# Minibinder design against a Longimicrobium SseB domain protein

The target is the SseB protein N-terminal domain-containing protein from Longimicrobium.

Target sequence: MNNPEDGNRSDATDAIRAARAGTLPVEQMLSTLLAAKVSVPLAEPPVMEGARMLSWKPATVTRDTDGEQFIVVFTDDKLDGQYAKWRPEYPIRLRVGGDWLMTVLPAGHGIIFNLGGGEILFEWSARDIQAYPTGRQA

Starting binder: GRRYRLQLQVTLRDKRGNEIEITRNTIITEAQVEAGEVTVPRFYVPEEDVIAVRVRLFEPDAEDDEEPLPRVIRVRLAPR

Predicted complex (target, then binder):
Amino acid sequence: MNNPEDGNRSDATDAIRAARAGTLPVEQMLSTLLAAKVSVPLAEPPVMEGARMLSWKPATVTRDTDGEQFIVVFTDDKLDGQYAKWRPEYPIRLRVGGDWLMTVLPAGHGIIFNLGGGEILFEWSARDIQAYPTGRQA
Amino acid sequence: GRRYRLQLQVTLRDKRGNEIEITRNTIITEAQVEAGEVTVPRFYVPEEDVIAVRVRLFEPDAEDDEEPLPRVIRVRLAPR
């Protein structure tokens, strides 16, 4: 740990690295991601009413093999900053808890964490997100 | 002219305790910095939930973890 600052820490990035290396269970990585603050590049400021997201325009990428769309999200501040330079059309950052993000995620969208990050990149498909236990009963 | 990057950050807390932070970076001119005031578009967020507003000024290509410029600039929000 080089920086004690909570907003810049990336316990979630460490969890991805560990899960990718096989030293952390995937379920623990996912729990850590949901408890962490993550950064979402937006094209425009969101429109909100209370905790409800009325309108937002997040950056997305499309997976070539099946056309699935993924919301671009960062746990790593350096990759987030590099993305801002590469895609200046997304000048807004929404920084939220991962669990809150799940409440506003469009149906049928996955999440790709740390695009461009190699060993810290994680792709969470819409199908796997829908299968994740929420602890809430319908 | 010389350009700067103005960073406006608004932090909200909802009634469940979730913190939501929204950051806008805007490229502004030296004339705007010398005037000491700039107008930017409003965030459409519940004002009662706002717990912090932070304004920082950077060189255009500076990383967010670099020191902000020591200049003070007043930010006005555009009318609704």
């Amino acid at each position: 740990m080089n920086n004690p600052e909570d907003g810049n820490r990336s316990d979630a990035t460490d969890a991805i690295r560990a899960a990718r290396a096989g030293t952390l269970p995937v379920e623990q990585m996912l729990s850590t991601l949901l408890a962490a603050k993550v950064s979402v590049p937006l094209a425009e400021p969101p429109v909100m009413e209370g905790a409800r997201m009325l309108s937002w325009k997040p950056a997305t990428v499309t997976r070539d093999t099946d056309g699935e769309q993924f919301i671009v999200v960062f746990t790593d501040d350096k990759l987030d900053g590099q993305y801002a330079k590469w895609r200046p059309e997304y000048p807004i950052r929404l920084r939220v808890g991962g669990d809150w993000l799940m409440t506003v995620l469009p149906a049928g969208h996955g999440i790709i964490f740390n695009l461009g990050g190699g060993e810290i990149l994680f792709e969470w498909s819409a199908r796997d997100i829908q299968a994740y236990p929420t602890g809430r009963q319908a | 002219g010389r350009r700067y990057r103005l960073q406006l950050q608004v932090t909200l807390r909802d009634k469940r305790g979730n913190e939501i932070e929204i950051t806008r970076n805007t490229i502004i001119t030296e004339a705007q910095v010398e005037a000491g005031e700039v107008t930017v578009p409003r965030f459409y967020v519940p004002e009662e939930d706002v717990i912090a507003v932070r304004v920082r000024l950077f060189e255009p290509d500076a990383e967010d973890d670099e020191e902000p410029l020591p200049r003070v600039i007043r930010v006005r929000l555009a009318p609704r």

All structures and effects on binding described here are computed predictions, not measurements.

## Binder strand 2 and its surroundings

Against the target, the T11V/R24W form is predicted to perform better than the starting design. Binder position 11, in strand 1, has no steady target contact either way. In strand 2, Arg24 rests against target Ile92, while Trp24 covers Pro91 as well, and binder Glu21 gains a salt bridge to target Arg95. A broad indole ring plausibly suits this nonpolar patch, though neither mutation is tested alone. Both are kept, and this mutant becomes the incumbent, the design on which later mutants build.

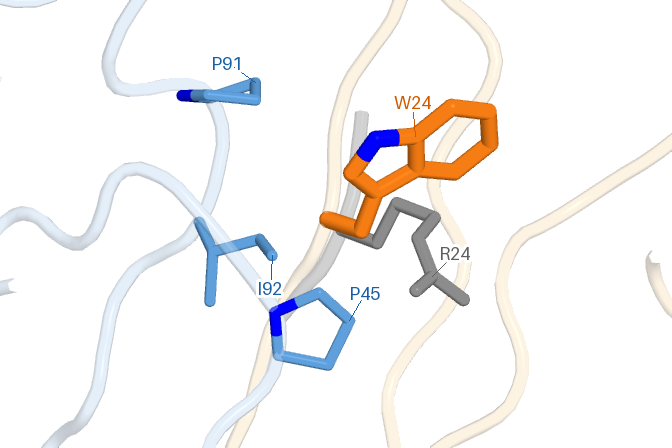
R24W beside target Pro45, Pro91 and Ile92, with the old side chain gray, the new one orange and target residues blue. The close-ups each come from a single predicted structure, whose polar contacts are dashed; the discussion ignores those that don't recur across predictions.

The L12W/P41E variant is expected to perform worse than the incumbent. Binder Leu12, in strand 1, lies against target Met48, which the bulkier Trp12 only grazes. Binder loop residue Pro41 meets target Pro45, a contact Glu41 does not hold. Either loss of nonpolar packing could be responsible, and both mutations are dropped.

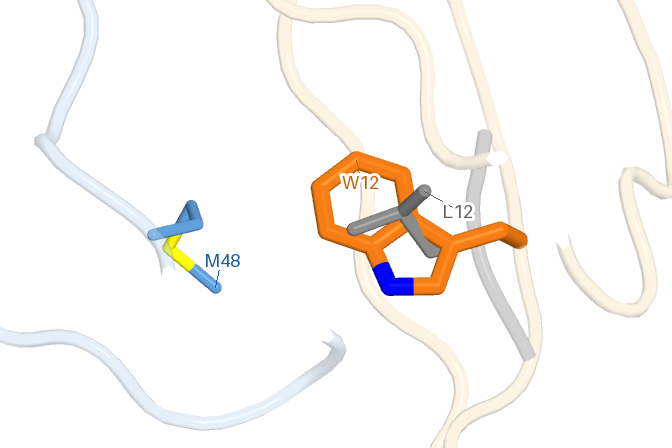
L12W with target Met48.

Introducing R42Y leaves the binder's predicted affinity about the same. This loop position only brushes target Pro45 as arginine or tyrosine, so the ring finds little to engage. The incumbent stays.

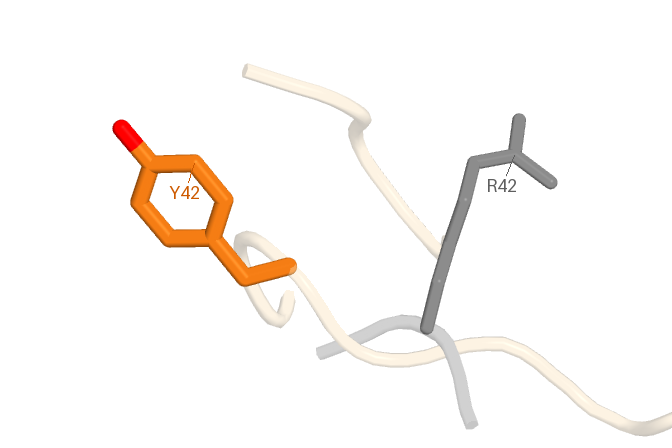
R42Y, with the old binder laid onto the new pose and no target residue near enough to draw.

The I20K/E63Q form is modelled as binding far worse than the incumbent. Binder Ile20, in strand 2, packs against target Val96 and Trp100, whereas loop residue Glu63 hardly reaches target Lys78. The mutant cannot be placed on the target with confidence, so its contacts are unknown. Putting a charge on a hydrophobic patch is the likelier cause, and the pair is discarded.

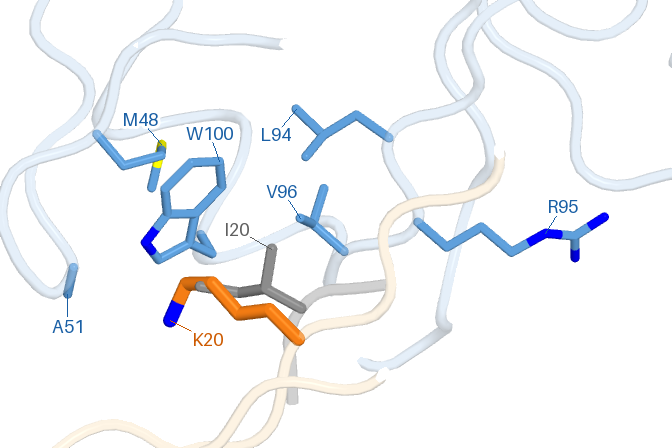
I20K with target residues including Leu94, Val96 and Trp100.

## The wider binder sheet

The T26K/R54N variant is predicted to outperform the incumbent. Binder positions 26, in strand 2, and 54, in strand 4, make no lasting target contact before or after, so the contacts do not explain the gain. Both mutations are carried forward in the new incumbent.

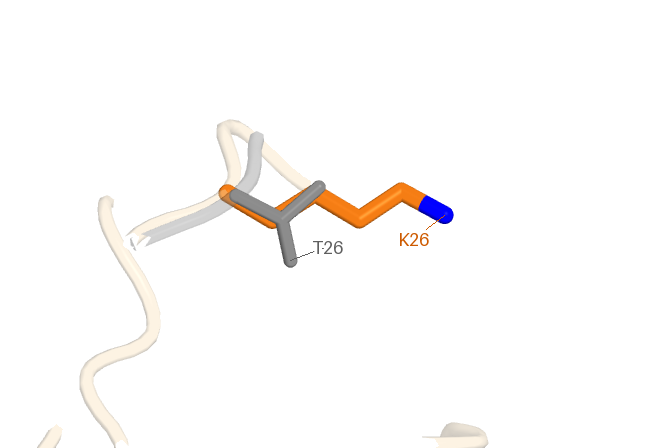
T26K, with no target residue close enough to draw.

Introducing V40L lowers the computed affinity. Neither side chain at this strand 3 position steadily touches the target, yet the interface shifts. Binder Leu12, Pro41 and Tyr44 lose their packing with target Met48, Pro45 and Val47 respectively, while binder Trp24 and Asp49 gain contacts. The effect is presumably indirect, and Val40 stays.

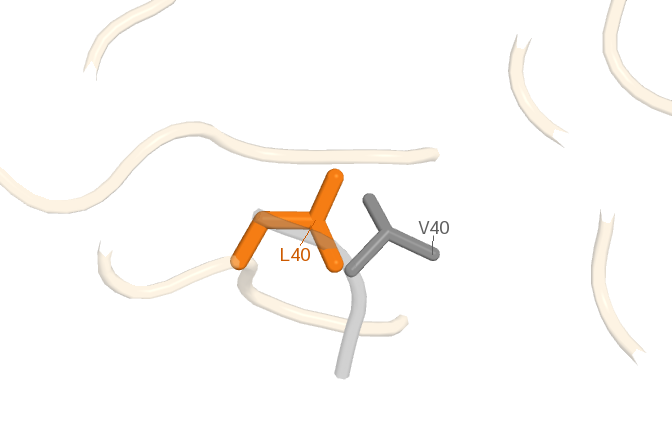
V40L, with no target residue within drawing range.

## Around target Met48 and the paired strands

Against the target, the L12R/E21L form is predicted to perform far worse than the incumbent. Binder Leu12 packs against target Met48. Binder Glu21 pairs its backbone with target Arg95, in the manner of a shared β-sheet, while its side chain lies along that arginine and forms a salt bridge. No reliable pose emerges for the mutant. Charging a nonpolar contact and removing a charge pair could both hurt, and neither mutation is kept.

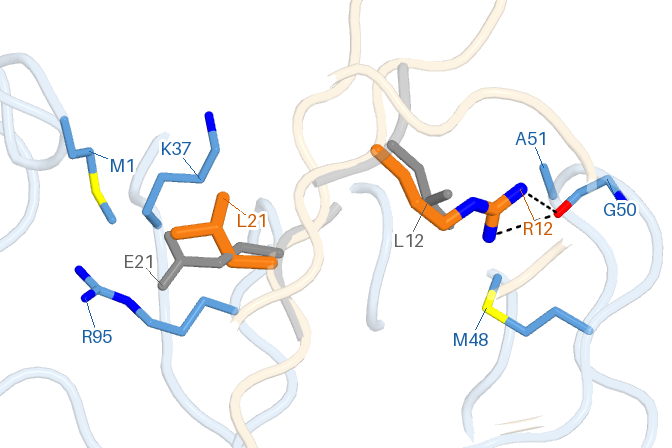
E21L and L12R with target residues including Lys37, Met48, Ala51 and Arg95.

The L12K/D61T variant is expected to bind less well than the incumbent. Binder Lys12 keeps the contact with target Met48, adds Gly50 and Ala51, and hydrogen bonds to the Gly50 backbone. However, Thr61 gives up the salt bridge from binder loop residue Asp61 to target Lys85, and binder Tyr44 loses its backbone bond to target Met48. These losses may outweigh the new contacts, and the pair is dropped.

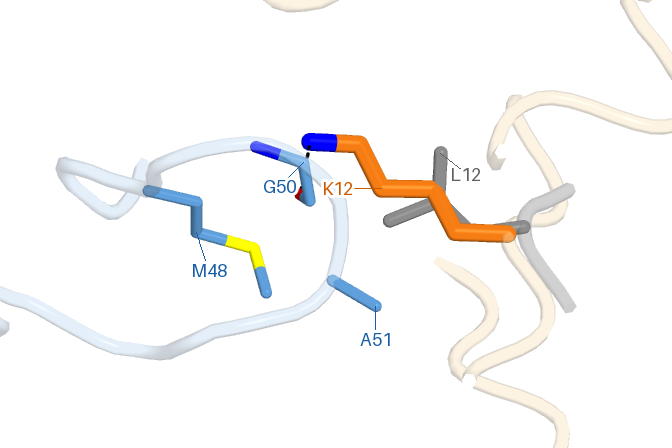
L12K with target Met48, Gly50 and Ala51.

Introducing I22Y and W24I into strand 2 reduces the predicted affinity. Binder Ile22 sits on target Pro46, and Tyr22 extends to Met48 and Leu94 too. Binder Ile24 keeps target Ile92 but trades Pro91 for Pro45, and the backbone bond from binder Asn25 to target Pro91 disappears. The strand pairing may be loosening at this end. The incumbent stands.

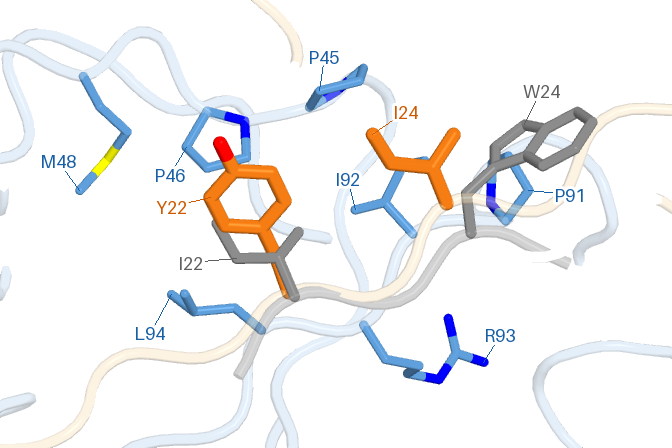
I22Y and W24I with target residues including Pro45, Pro46, Pro91, Ile92 and Leu94.

The I22Y/V45I form also falls below the incumbent in the predictions. Binder Tyr22 now touches target Pro45 and Leu94 besides Pro46, while binder Trp24 loses target Pro91. In the binder loop, Val45 skims target Met48 and Ile45 has no steady contact. Both Tyr22 mutants lose a Pro91 contact, which suggests that the ring displaces its neighbours, although it is never tested alone. Neither mutation is kept.

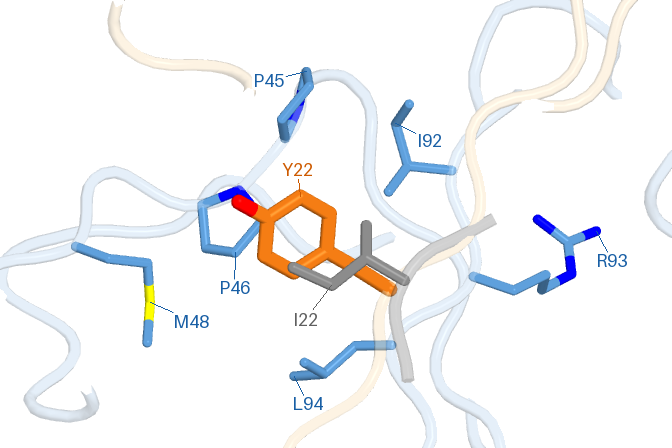
I22Y with target residues including Pro45, Pro46, Met48 and Leu94.

## Interface centre and periphery

The F58Y variant is predicted to perform on a par with the incumbent. This strand 4 position has no stable target contact with or without the hydroxyl, and Phe58 stays.

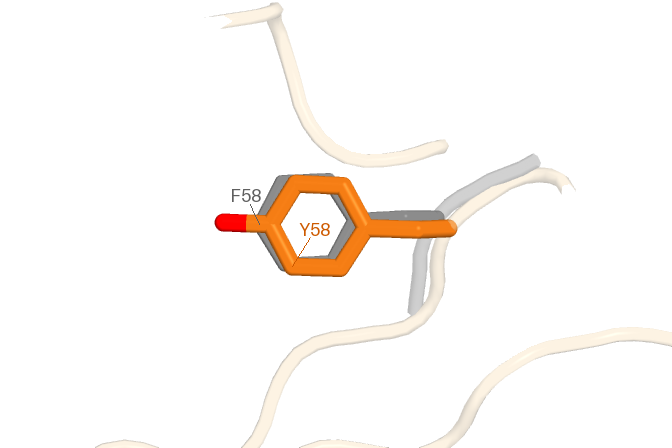
F58Y, with no target residue near enough to show.

Introducing E21M and I22V weakens the modelled binding. Binder Met21 preserves the backbone pairing and packing with target Arg95, but cannot form the salt bridge. The smaller Val22 still reaches target Pro46, while binder Leu12 slips off target Met48. The missing charge is a plausible cause, consistent with the E21L mutant, though the shorter side chain at 22 may contribute. Both mutations are discarded.

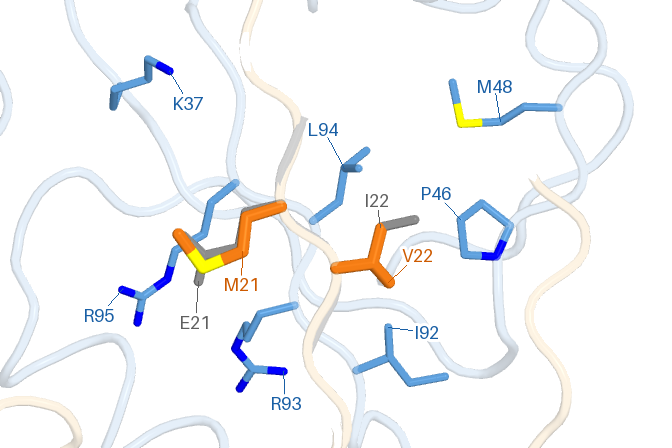
E21M and I22V with target residues including Lys37, Pro46 and Arg95.

The F43Y/Y44L form is computed to perform about as well as the incumbent. In this binder loop, Tyr43 packs against target Pro45 as Phe43 does. Leu44 also settles on Pro45, giving up the packing with target Val47 and the backbone bond to Met48 that Tyr44 makes. Binder Ile22 picks up target Met48, which may compensate. The incumbent is unchanged.

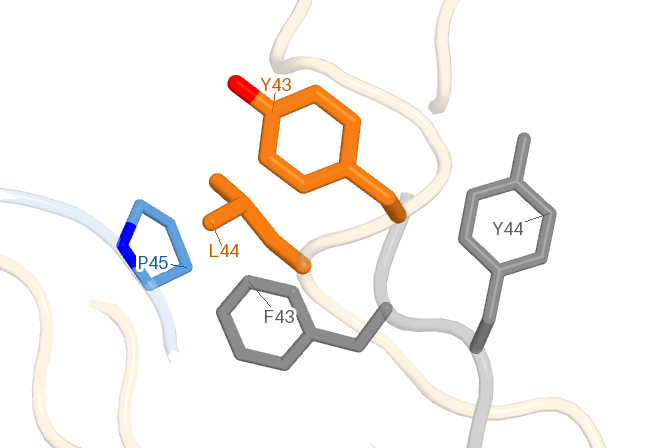
Y44L and F43Y with target Pro45, the old binder laid onto the new pose.

The V72P variant is expected to match the incumbent. Neither residue holds a target contact, and this binder loop apparently tolerates proline's restricted backbone. Val72 stays.

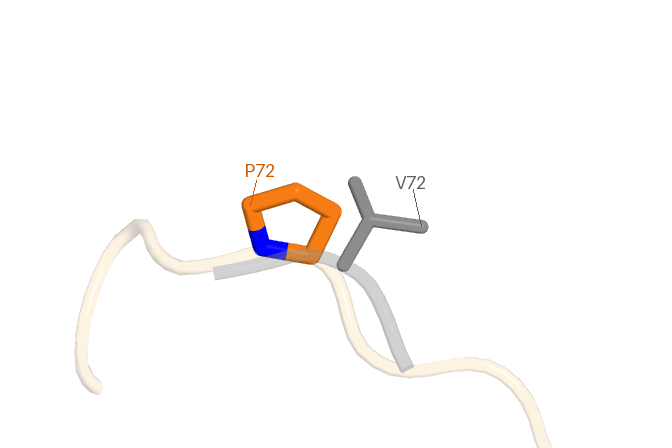
V72P, with no target residue close enough to draw.

Introducing I20F sharply lowers the predicted affinity. Binder Phe20 packs against target Val96 and Trp100 just as Ile20 does, so the contacts alone do not account for the drop. Together with the I20K mutant, this suggests that the site needs a compact, branched hydrophobic side chain and accommodates a rigid ring poorly. Ile20 is retained.

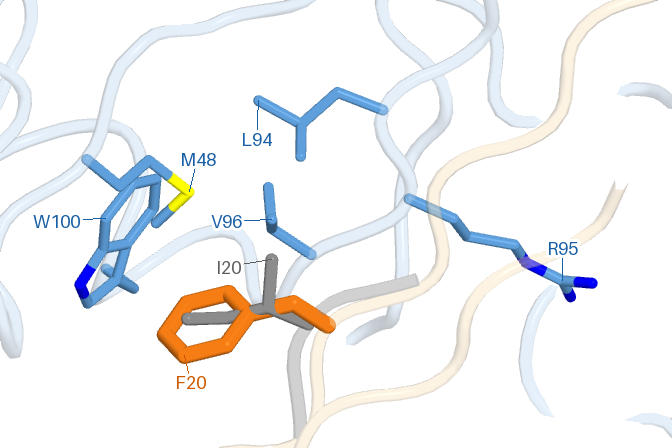
I20F with target Met48, Leu94, Arg95, Val96 and Trp100.

## Binder loops

The E63R form is predicted to perform on a par with the incumbent. Binder position 63 has no steady target contact with either charge. Its tolerance of a reversal further points to I20K as the problem in the earlier I20K/E63Q pair. Glu63 stays.

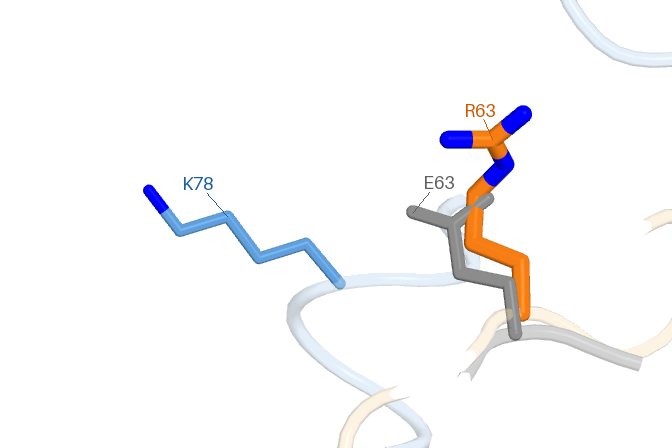
E63R with target Lys78.

The F43A/E63R variant likewise comes out level with the incumbent in the predictions. Binder Ala43 loses the ring's contact with target Pro45, and Arg63 again holds none. Binder Leu12 and Ile20 pick up target Ala51, and binder Ile22 gains target Met48. The ring at 43 thus appears dispensable, but the mutant is not adopted.

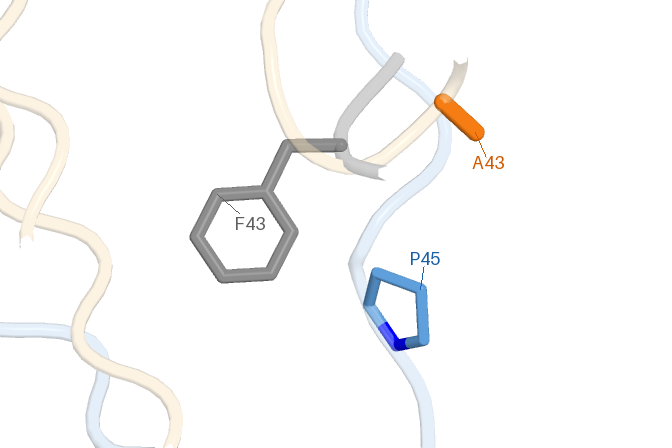
F43A with target Pro45.

Introducing D65S keeps the expected affinity much as it is. Neither aspartate nor serine at this binder loop position engages the target consistently, and Asp65 stays.

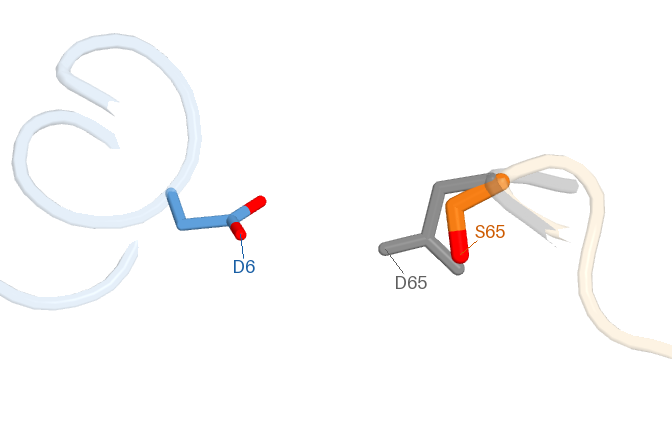
D65S with target Asp6.

Against the target, the V45D form is predicted to perform better than the incumbent. Binder Val45 only grazes target Met48, and Asp45 has no steady contact. Elsewhere, binder Leu12 moves from target Met48 to Ala51, Ile22 gains target Met48 and Trp24 gains target Pro45, while binder Pro41 and Tyr44 lose packing. Similar shifts occur in mutants that do not improve, so they do not fully explain the gain. Aspartate may simply suit this loop better than valine or isoleucine. The mutation is kept.

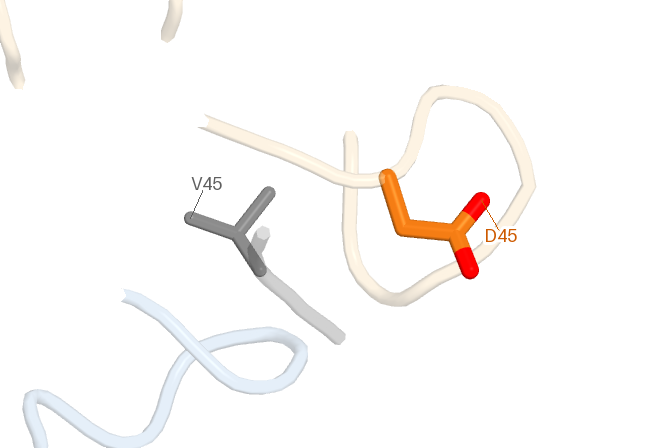
V45D, with the old binder laid onto the new pose and no target residue near enough to draw.

## The complete interface

The best design overall carries T11V, R24W, T26K, V45D and R54N. It is predicted to bind far better than the starting design, with a confidently modelled interface.

Final binder: GRRYRLQLQVVLRDKRGNEIEITWNKIITEAQVEAGEVTVPRFYDPEEDVIAVNVRLFEPDAEDDEEPLPRVIRVRLAPR

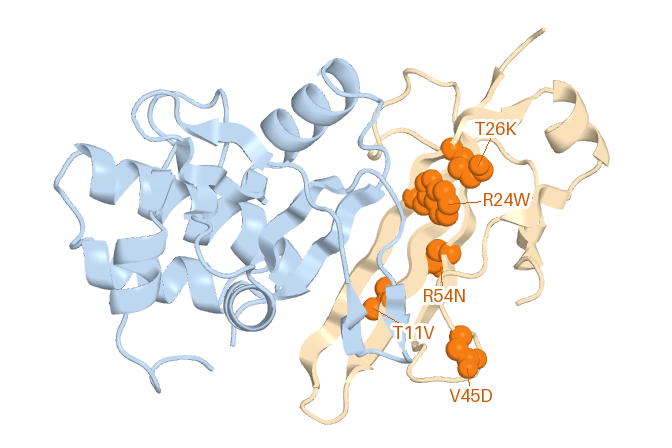
The final complex, with the target pale blue, the binder pale orange and the side chains that differ from the start as orange spheres.

The predictions favor a binder that lays an edge strand along the target, with the backbones of binder Glu21, Thr23 and Asn25 bonded to target Arg95, Arg93 and Pro91. The clearest side-chain preference is isoleucine at binder position 20, against target Val96 and Trp100. Evidence from paired mutations also favors an acid at 21 for target Arg95 and Lys37, a medium aliphatic residue at 22 over target Pro46 and Met48, and tryptophan at 24 across target Pro45, Pro91 and Ile92.

Beside this strand, the models favor leucine at binder position 12, near target Ala51, and aspartate at 45. In the final model, binder Asp49 also hydrogen bonds to the backbone of target Ala51, and binder Glu63 pairs with target Lys85. Binder positions 42, 43, 44, 58, 63, 65 and 72 tolerate the mutations tried.

The predictions argue against phenylalanine or lysine at binder position 20 and leucine at 40. Less firmly, they disfavor losing the acid at 21, tyrosine at 22, and bulky or basic residues at 12. Extra contacts do not by themselves improve predicted binding, especially when they come at the cost of backbone pairing or a salt bridge.